Side-chain replacements in a nanobody against Cas2

The target is the CRISPR-associated endoribonuclease Cas2 from Anaerovibrio slackiae.

Target sequence: MKYLICYDVSSDKCRRRIAKYLESFAYRMQYSVFMAQCTSEQIEKVKNKLFCLGNGQADIILTIVPLCQSCEAKMWQFGKPMEVAPICVIA

Starting nanobody, numbered sequentially along the chain: QVQLQESGGGLVQAGGSLRLSCAVSGISASDYAGYWYRQAPGKQRELVAIIRLFGSTRYADSAKGRFTISRDNTKNTVYLQMDNLKPEDTAVYYCNAYYDLDDYWGQGTQVTVSS

Predicted structure:
């Protein structure tokens, strides 16, 4: 399933660490917005890692939105995203 | 302990090709995301390419269509195939592995493209 992952935090160090982690498996659409293709088991690991990276930051907000295919097709977007997540082709 | 060793750099004529290798030890090939960065004299280090944990890739605009990142899981080695090289590709190229929320770096390999 696809997940939209967003974060907001004032610490530059924390923000860079979160971005680096998300870049290792997900597609960056906006500076603090990523799209990931994950199984249910994988997204639980992602939640745990994001919690660890953000622990100790009083102002951090982390949001993960599961995005079904039909809902994704209705997404409105203006402008050019940094990266476009590919459609998963099951071989 | 995690170790990265780059190789394959050198002097090449414009329009030529090089293949960089990054031998990784101390972590399994399936457990890290692989990166290539480069740093030209007087410039900041910039991302060139990523091979993600699950095999998908991403390229900087300057590398798209000319460079290919890949990984051989048997040899635990990350490659950067660089084709149609230009003088502006001259830099020290660094391999990076992102594993368990940490970065590991090689020492870099020099690539020089003559006109």
């Amino acid at each position: 399933m696809k997940y939209l992952i967003c974060y907001d935090v004032s610490s530059d160090k924390c923000r860079r660490r979160i971005a680096k982690y998300l870049e290792s498996f997900a597609y960056r659409m906006q500076y603090s917005v990523f799209m990931a293709q994950c199984t249910s088991e994988q997204i639980e690991k992602v939640k745990n890692k994001l919690f660890c990276l953000g622990n100790g930051q009083a102002d951090i907000i982390l949001t993960i939105v599961p995005l079904c295919q039909s809902c994704e097709a209705k997404m409105w977007q203006f402008g050019k995203p940094m990266e476009v997540a590919p459609i998963c082709v099951i071989a | 302990q995690v170790q990265l060793q780059e190789s394959g750099g050198g002097l090449v004529q414009a329009g030529g090709s090089l293949r960089l290798s990054c031998a990784v030890s101390g972590i399994s090939a399936s457990d890290y995301a692989g990166y290539w960065y480069r740093q030209a004299p007087g410039k900041q280090r910039e991302l060139v390419a990523i091979i993600r944990l699950f095999g998908s890739t991403r390229y900087a605009d300057s590398a798209k269509g000319r460079f290919t990142i890949s990984r051989d899981n048997t040899k635990n080695t990350v490659y950067l195939q660089m084709d149609n090289l230009k003088p502006e590709d001259t830099a020290v190229y660094y391999c990076n592995a992102y594993y368990d929320l940490d970065d590991y770096w090689g020492q870099g390999t020099q690539v020089t493209v003559s006109s």

All structures and binding outcomes described here come from computation, and none has been measured.

The first mutant changes binder Tyr35 to Asp and Arg52 to Tyr. Tyr35 rests against target Lys20, while Arg52 forms a salt bridge with target Glu83 and hydrogen bonds to the backbone of Glu23 and Ala26. With these replacements, the binder is expected to bind far less tightly than the starting design. No reliable binding pose emerges, perhaps because both make the binder more negative near the target's glutamates.

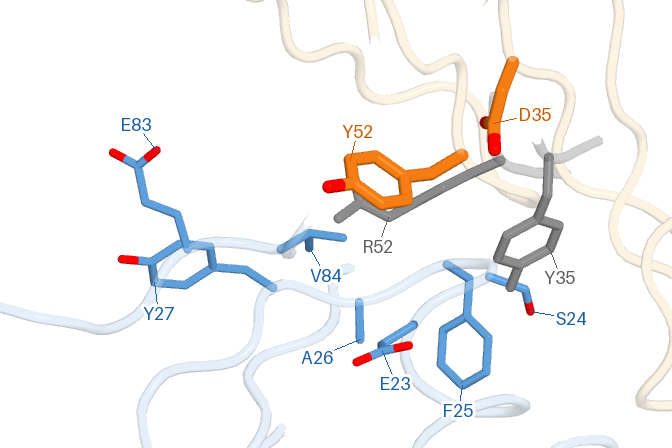
Arg52 to Tyr and Tyr35 to Asp near target Glu23 and Glu83, with old side chains gray, new ones orange and target residues blue. These views use one predicted model apiece and draw its polar contacts as dashes; the discussion ignores those that don't recur across predictions.

Again from the starting design, Ile50 goes to Val and Arg58 to Lys in CDR2. Ile50 has no consistent target contact, whereas Arg58 pairs with target Glu23 and lies against Glu83. There is reason to expect stronger binding, and this becomes the best design so far. The contacts do not explain why: Val50 makes no steady contact, Lys58 only grazes Glu83, and binder Tyr35 and Tyr37 loosen their hold on target Lys20.

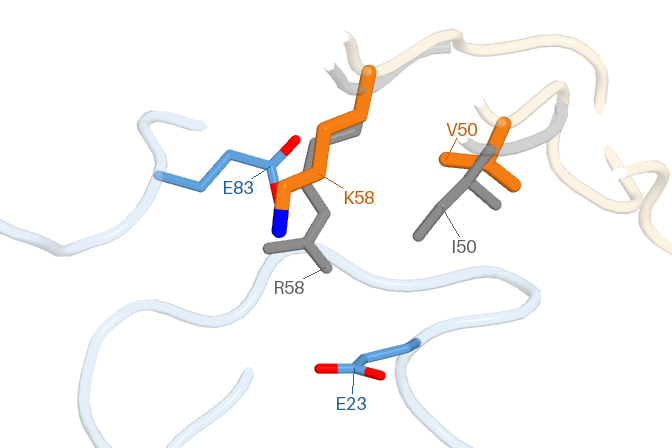
Arg58 to Lys and Ile50 to Val, with target Glu23 and Glu83.

Next, binder Tyr35 goes to Phe and Arg52 to Lys. Tyr35, in CDR1, now just brushes target Lys20, Glu23 and Ser24, while Arg52, in CDR2, retains its original bonds. In prediction, this mutant outperforms the best design so far and succeeds it. Phe35 settles against Lys20 and Glu23. Lys52 keeps the backbone hydrogen bonds, both it and binder Lys58 pair with target Glu23 and Glu83, and binder Asn96 bonds to target Lys20. Fuller charge pairing and closer packing may both contribute.

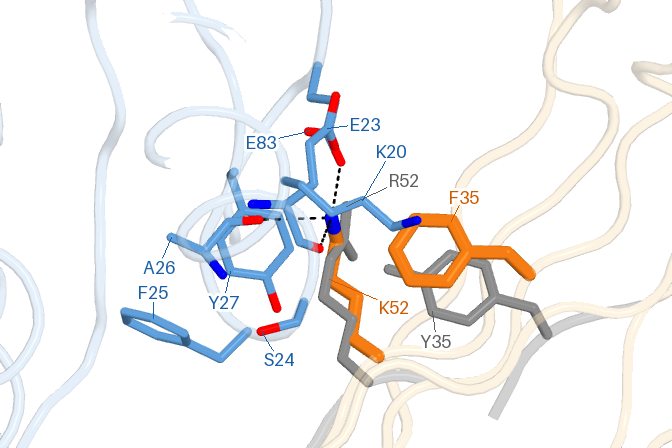
Arg52 to Lys and Tyr35 to Phe, with target Lys20, Glu23 and Glu83.

Changing binder Lys52 to Phe and Leu101 to Ala alters that charged network and a CDR3 contact with target Tyr21, Lys49 and Leu53. Against the best design so far, the prediction is far worse. No dependable pose remains, plausibly because a phenyl ring cannot supply lysine's bonds and alanine covers less nonpolar surface.

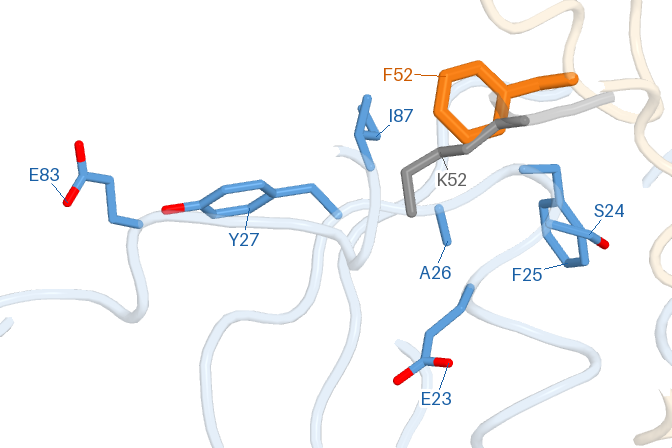
Lys52 to Phe beside target Glu23, Tyr27 and Glu83.

Another mutant takes binder Ser56 to Tyr and Tyr98 to Trp. Ser56 hydrogen bonds to target Tyr27, and Tyr98, in CDR3, lies across target Lys20, Tyr21 and Ser24. With this pair, the binder is expected to bind far less tightly than the best design so far. It cannot be placed with confidence, and either larger side chain might crowd the interface.

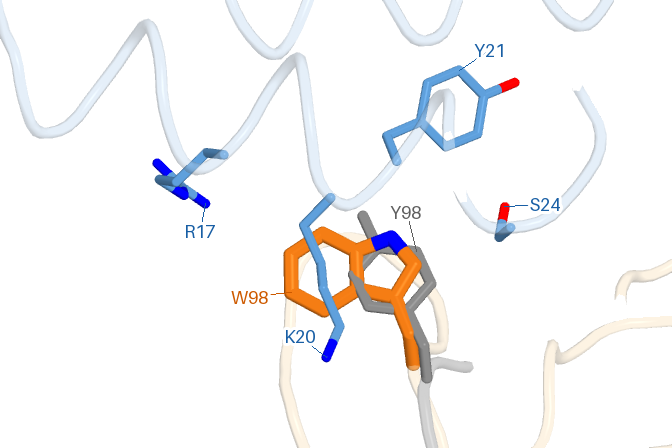
Tyr98 to Trp beside target Lys20, Tyr21 and Ser24.

Binder Ala33, which touches target Ser24, changes to Gln, and binder Phe54, which touches target Phe25, changes to Ser. There is reason to expect much weaker binding than for the best design so far. The pose is uncertain. Glutamine may not fit where alanine sits, or serine may offer too little in place of the ring.

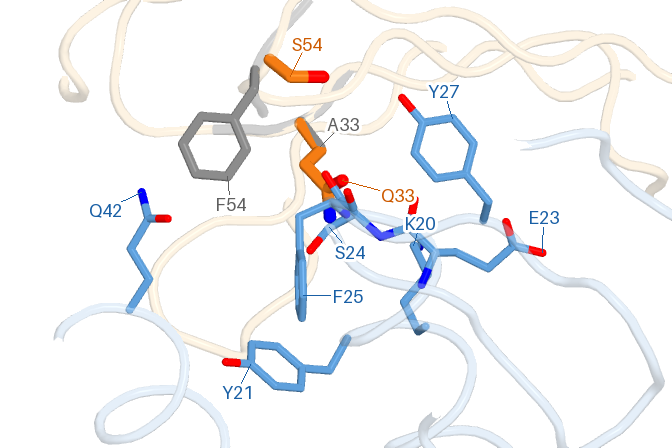
Ala33 to Gln and Phe54 to Ser, overlaid on the earlier pose near target Ser24 and Phe25.

The next replacements are binder Lys58 to Tyr and Tyr98 to Phe. Lys58 pairs with target Glu23 and Glu83, and Tyr98 covers the target helix around Tyr21. This mutant performs far worse in prediction than the best design so far. It finds no convincing pose, possibly through loss of the positive charge, the hydroxyl at 98, or both.

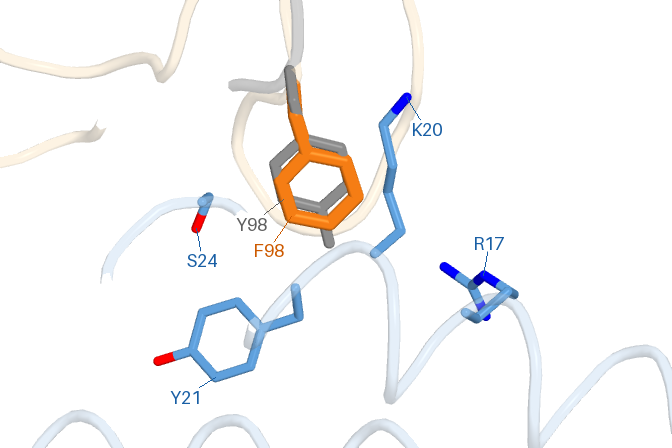
Tyr98 to Phe beside target Lys20, Tyr21 and Ser24.

Binder Tyr98 to Phe is then combined with Lys52 to Arg, replacing the other lysine that pairs with both target glutamates. Mutant against best design so far, the computed result is worse. Arg52 keeps the backbone bonds and target Glu83 but loses the Glu23 salt bridge, and Phe98 loses target Ser24. These losses appear to outweigh a new hydrogen bond from the backbone of binder Leu101 to target Arg17.

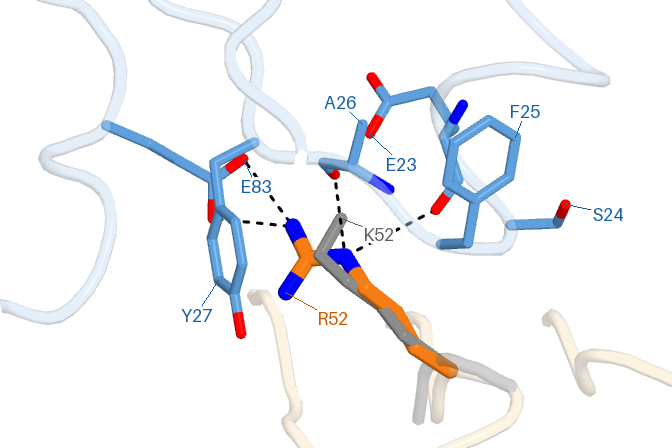
Lys52 to Arg beside target Glu23, Ala26 and Glu83.

In CDR2, Phe54 goes to Asn and Ser56 to Gly. Phe54 leans on target Phe25, while Ser56 hydrogen bonds to target Tyr27. With these replacements, the binder is expected to bind more tightly, and both enter the best design so far. Asn54 takes over the bond to Tyr27, which Gly56 scarcely touches, while binder Lys58 loses its salt bridge to target Glu83. The relocated bond may be better placed, or glycine may ease the loop's turn.

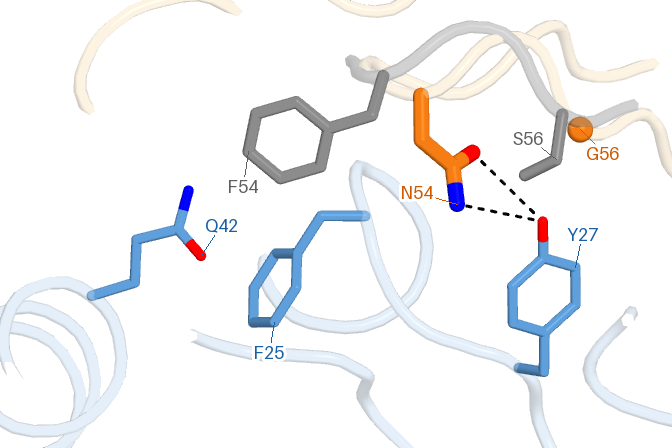
Phe54 to Asn and Ser56 to Gly, with target Phe25, Tyr27 and Gln42.

Binder Lys52 to Gly and Asn54 to Tyr alter the partners of the target's glutamates and of its Tyr27, respectively. There is reason to expect far weaker binding than for the best design so far. No clear pose forms, probably because glycine has no side chain to make lysine's bonds, though tyrosine's bulk may also interfere.

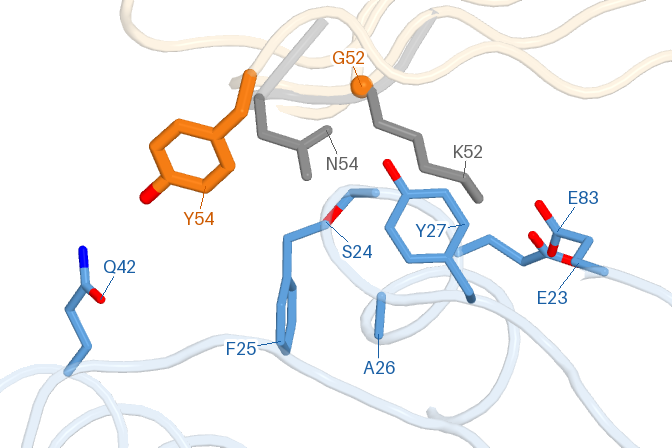
Asn54 to Tyr and Lys52 to Gly, overlaid on the earlier pose near target Glu23, Tyr27 and Glu83.

Binder Lys52 to Arg returns alongside Leu101 to Phe, where leucine meets target Tyr21, Lys49 and Leu53. The modelled mutant fares far worse than the best design so far and has no reliable pose. Since other designs dock with Arg52, a poor fit of the rigid ring at 101 is plausible, but it is not tested alone.

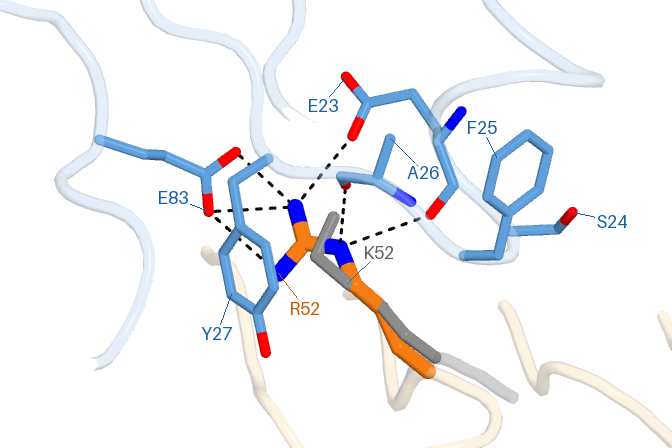
Lys52 to Arg beside target Glu23, Tyr27 and Glu83.

In CDR3, Tyr98 and Asp100 both change to Phe. Tyr98 lies on the target helix, and Asp100 forms a salt bridge with target Lys49. Compared with the best design so far, the prediction is far worse. The binder's placement is uncertain, and losing a charge partner for Lys49 may compound the loss of the hydroxyl.

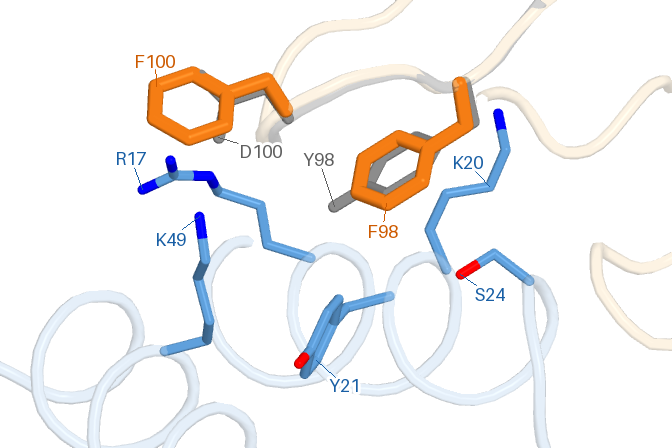
Tyr98 to Phe and Asp100 to Phe, overlaid on the earlier pose near target Tyr21 and Lys49.

Binder Lys58 now goes to Arg and Tyr98 to Met. Lys58 pairs with target Glu23 close to the like-charged Arg28, and Tyr98 spans target Lys20, Tyr21 and Ser24. With this pair, the binder is expected to bind less tightly than the best design so far. Arg58 keeps the same contacts and binder Asp103 gains packing against Lys20, but Met98 misses Ser24. Reduced coverage of the helix is one possible cause.

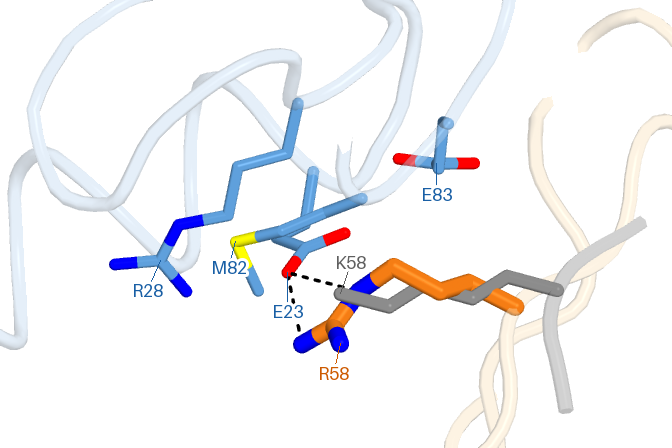
Lys58 to Arg beside target Glu23, Arg28 and Glu83.

Another mutant takes binder Phe35 to Ser and Leu53 to Phe. Phe35 rests on target Lys20 and Glu23, while Leu53 touches target Phe25 and bonds backbone to backbone with Ser24. There is reason to expect much weaker binding than for the best design so far. No trustworthy pose results. Serine may leave a gap, and the ring at 53 may strain the backbone pairing.

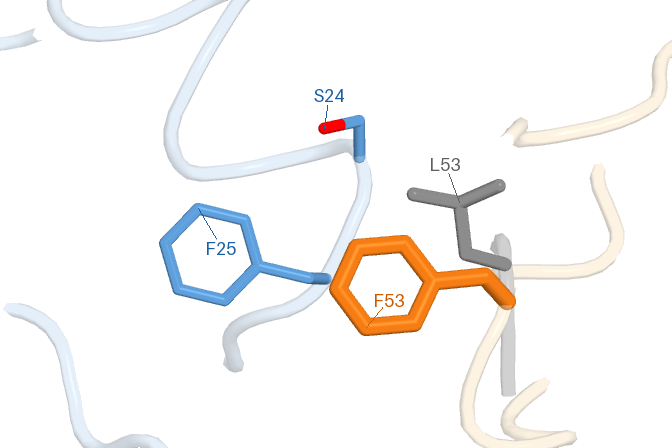
Leu53 to Phe beside target Ser24 and Phe25.

Binder Phe35, against target Lys20 and Glu23, then goes to Ile, and binder Gly56, which skims target Tyr27, goes to Tyr. In prediction, this mutant performs far worse than the best design so far, without a definite pose. A branched chain may substitute poorly for the flat ring, and position 56 may lack room for tyrosine.

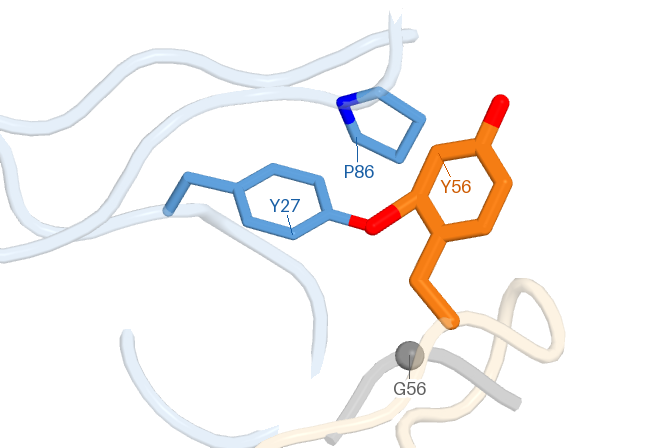
Gly56 to Tyr beside target Tyr27 and Pro86.

Binder Lys52 to Asp and Leu101 to Tyr change the residues facing the target's glutamates and its patch around Leu53. Set against the best design so far, the computed result is far worse. No settled pose appears. Aspartate probably repels the glutamates, and tyrosine may be too large for leucine's place.

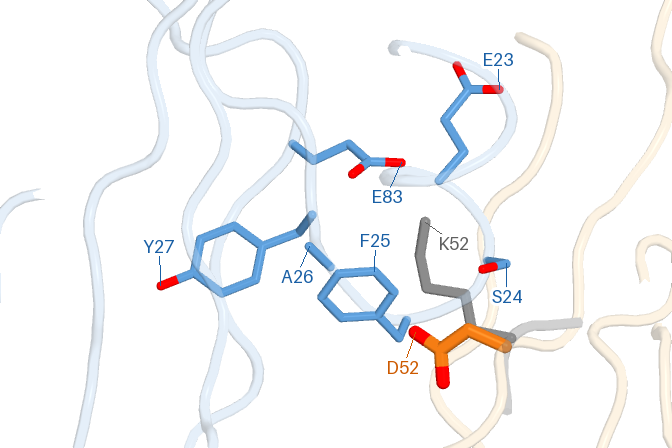
Lys52 to Asp beside target Glu23, Ala26 and Glu83.

Binder Lys58, paired with target Glu23, goes to Met, and binder Tyr98, on the target helix, goes to Asp. With these replacements, the binder is expected to bind far less tightly than the best design so far. It cannot be positioned reliably, perhaps because methionine forms no salt bridge and aspartate offers little packing surface.

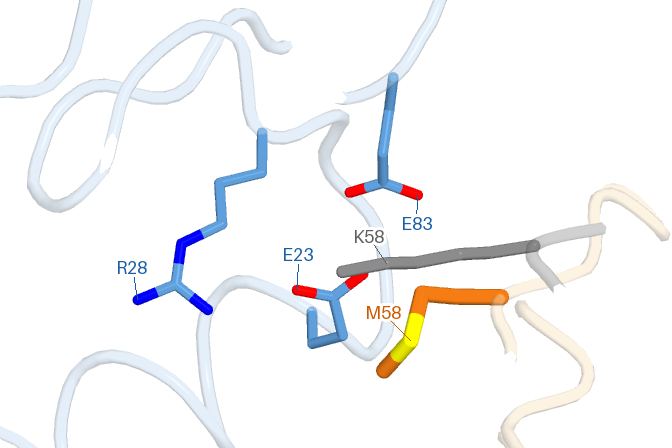
Lys58 to Met beside target Glu23, Arg28 and Glu83.

Binder Lys52 to Arg and Tyr98 to Phe, facing the target's glutamates and helix, are repeated with Asn54 and Gly56 now present. There is reason to expect far weaker binding than for the best design so far. Arg52 keeps both salt bridges but no longer rests against target Phe25 and Ala26. Phe98 loses target Ser24, and binder Lys58 loses packing with target Glu23, although the backbone of binder Leu101 again bonds to target Arg17. Looser packing may contribute, but the contacts do not fully explain so large a drop.

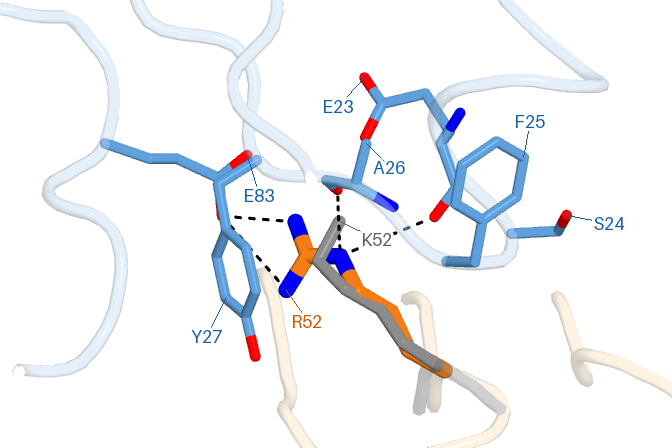
Lys52 to Arg beside target Glu23, Phe25, Ala26 and Glu83.

The best design overall carries Phe35, Val50, Lys52, Asn54, Gly56 and Lys58. It is predicted to bind far better than the starting design, with moderate confidence in the modelled interface.

Final sequence: QVQLQESGGGLVQAGGSLRLSCAVSGISASDYAGFWYRQAPGKQRELVAVIKLNGGTKYADSAKGRFTISRDNTKNTVYLQMDNLKPEDTAVYYCNAYYDLDDYWGQGTQVTVSS

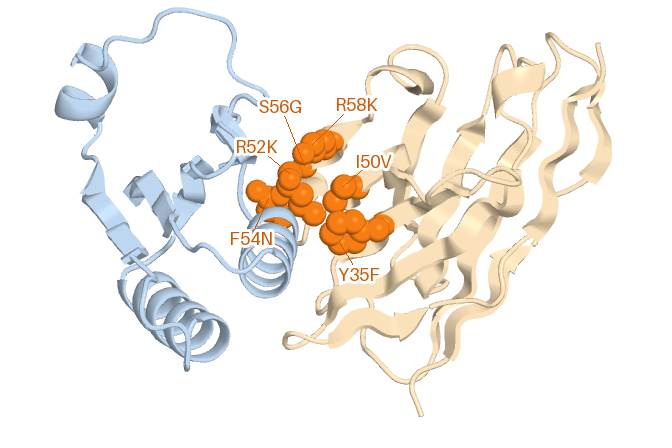
The final complex, with the target pale blue, the binder pale orange and side chains that differ from the start as orange spheres.

Because every mutant carries two replacements, preferences at single positions remain inferences. In CDR2, the predictions favor lysines at 52 and 58 facing target Glu23 and Glu83, with Lys52 also bonding to the target backbone. They favor keeping Leu53 against target Ser24 and Phe25, and combining Asn54 with Gly56 beside target Tyr27. Along the target's helices, they favor a small Ala33, aromatic Phe35 and Tyr98, and an aliphatic Leu101 on the binder. The favored design also retains Tyr37, Asn96 and Asp103 as polar partners for target Lys20, and Asp100 for target Lys49.

The predictions argue against removing the positive charge at binder position 52 or 58, and even mutants that restore arginine there fall behind. They likewise disfavor the tested combinations that put aromatic rings at 53, 56, 100 or 101, remove the ring at 35, enlarge Ala33 or replace Tyr98.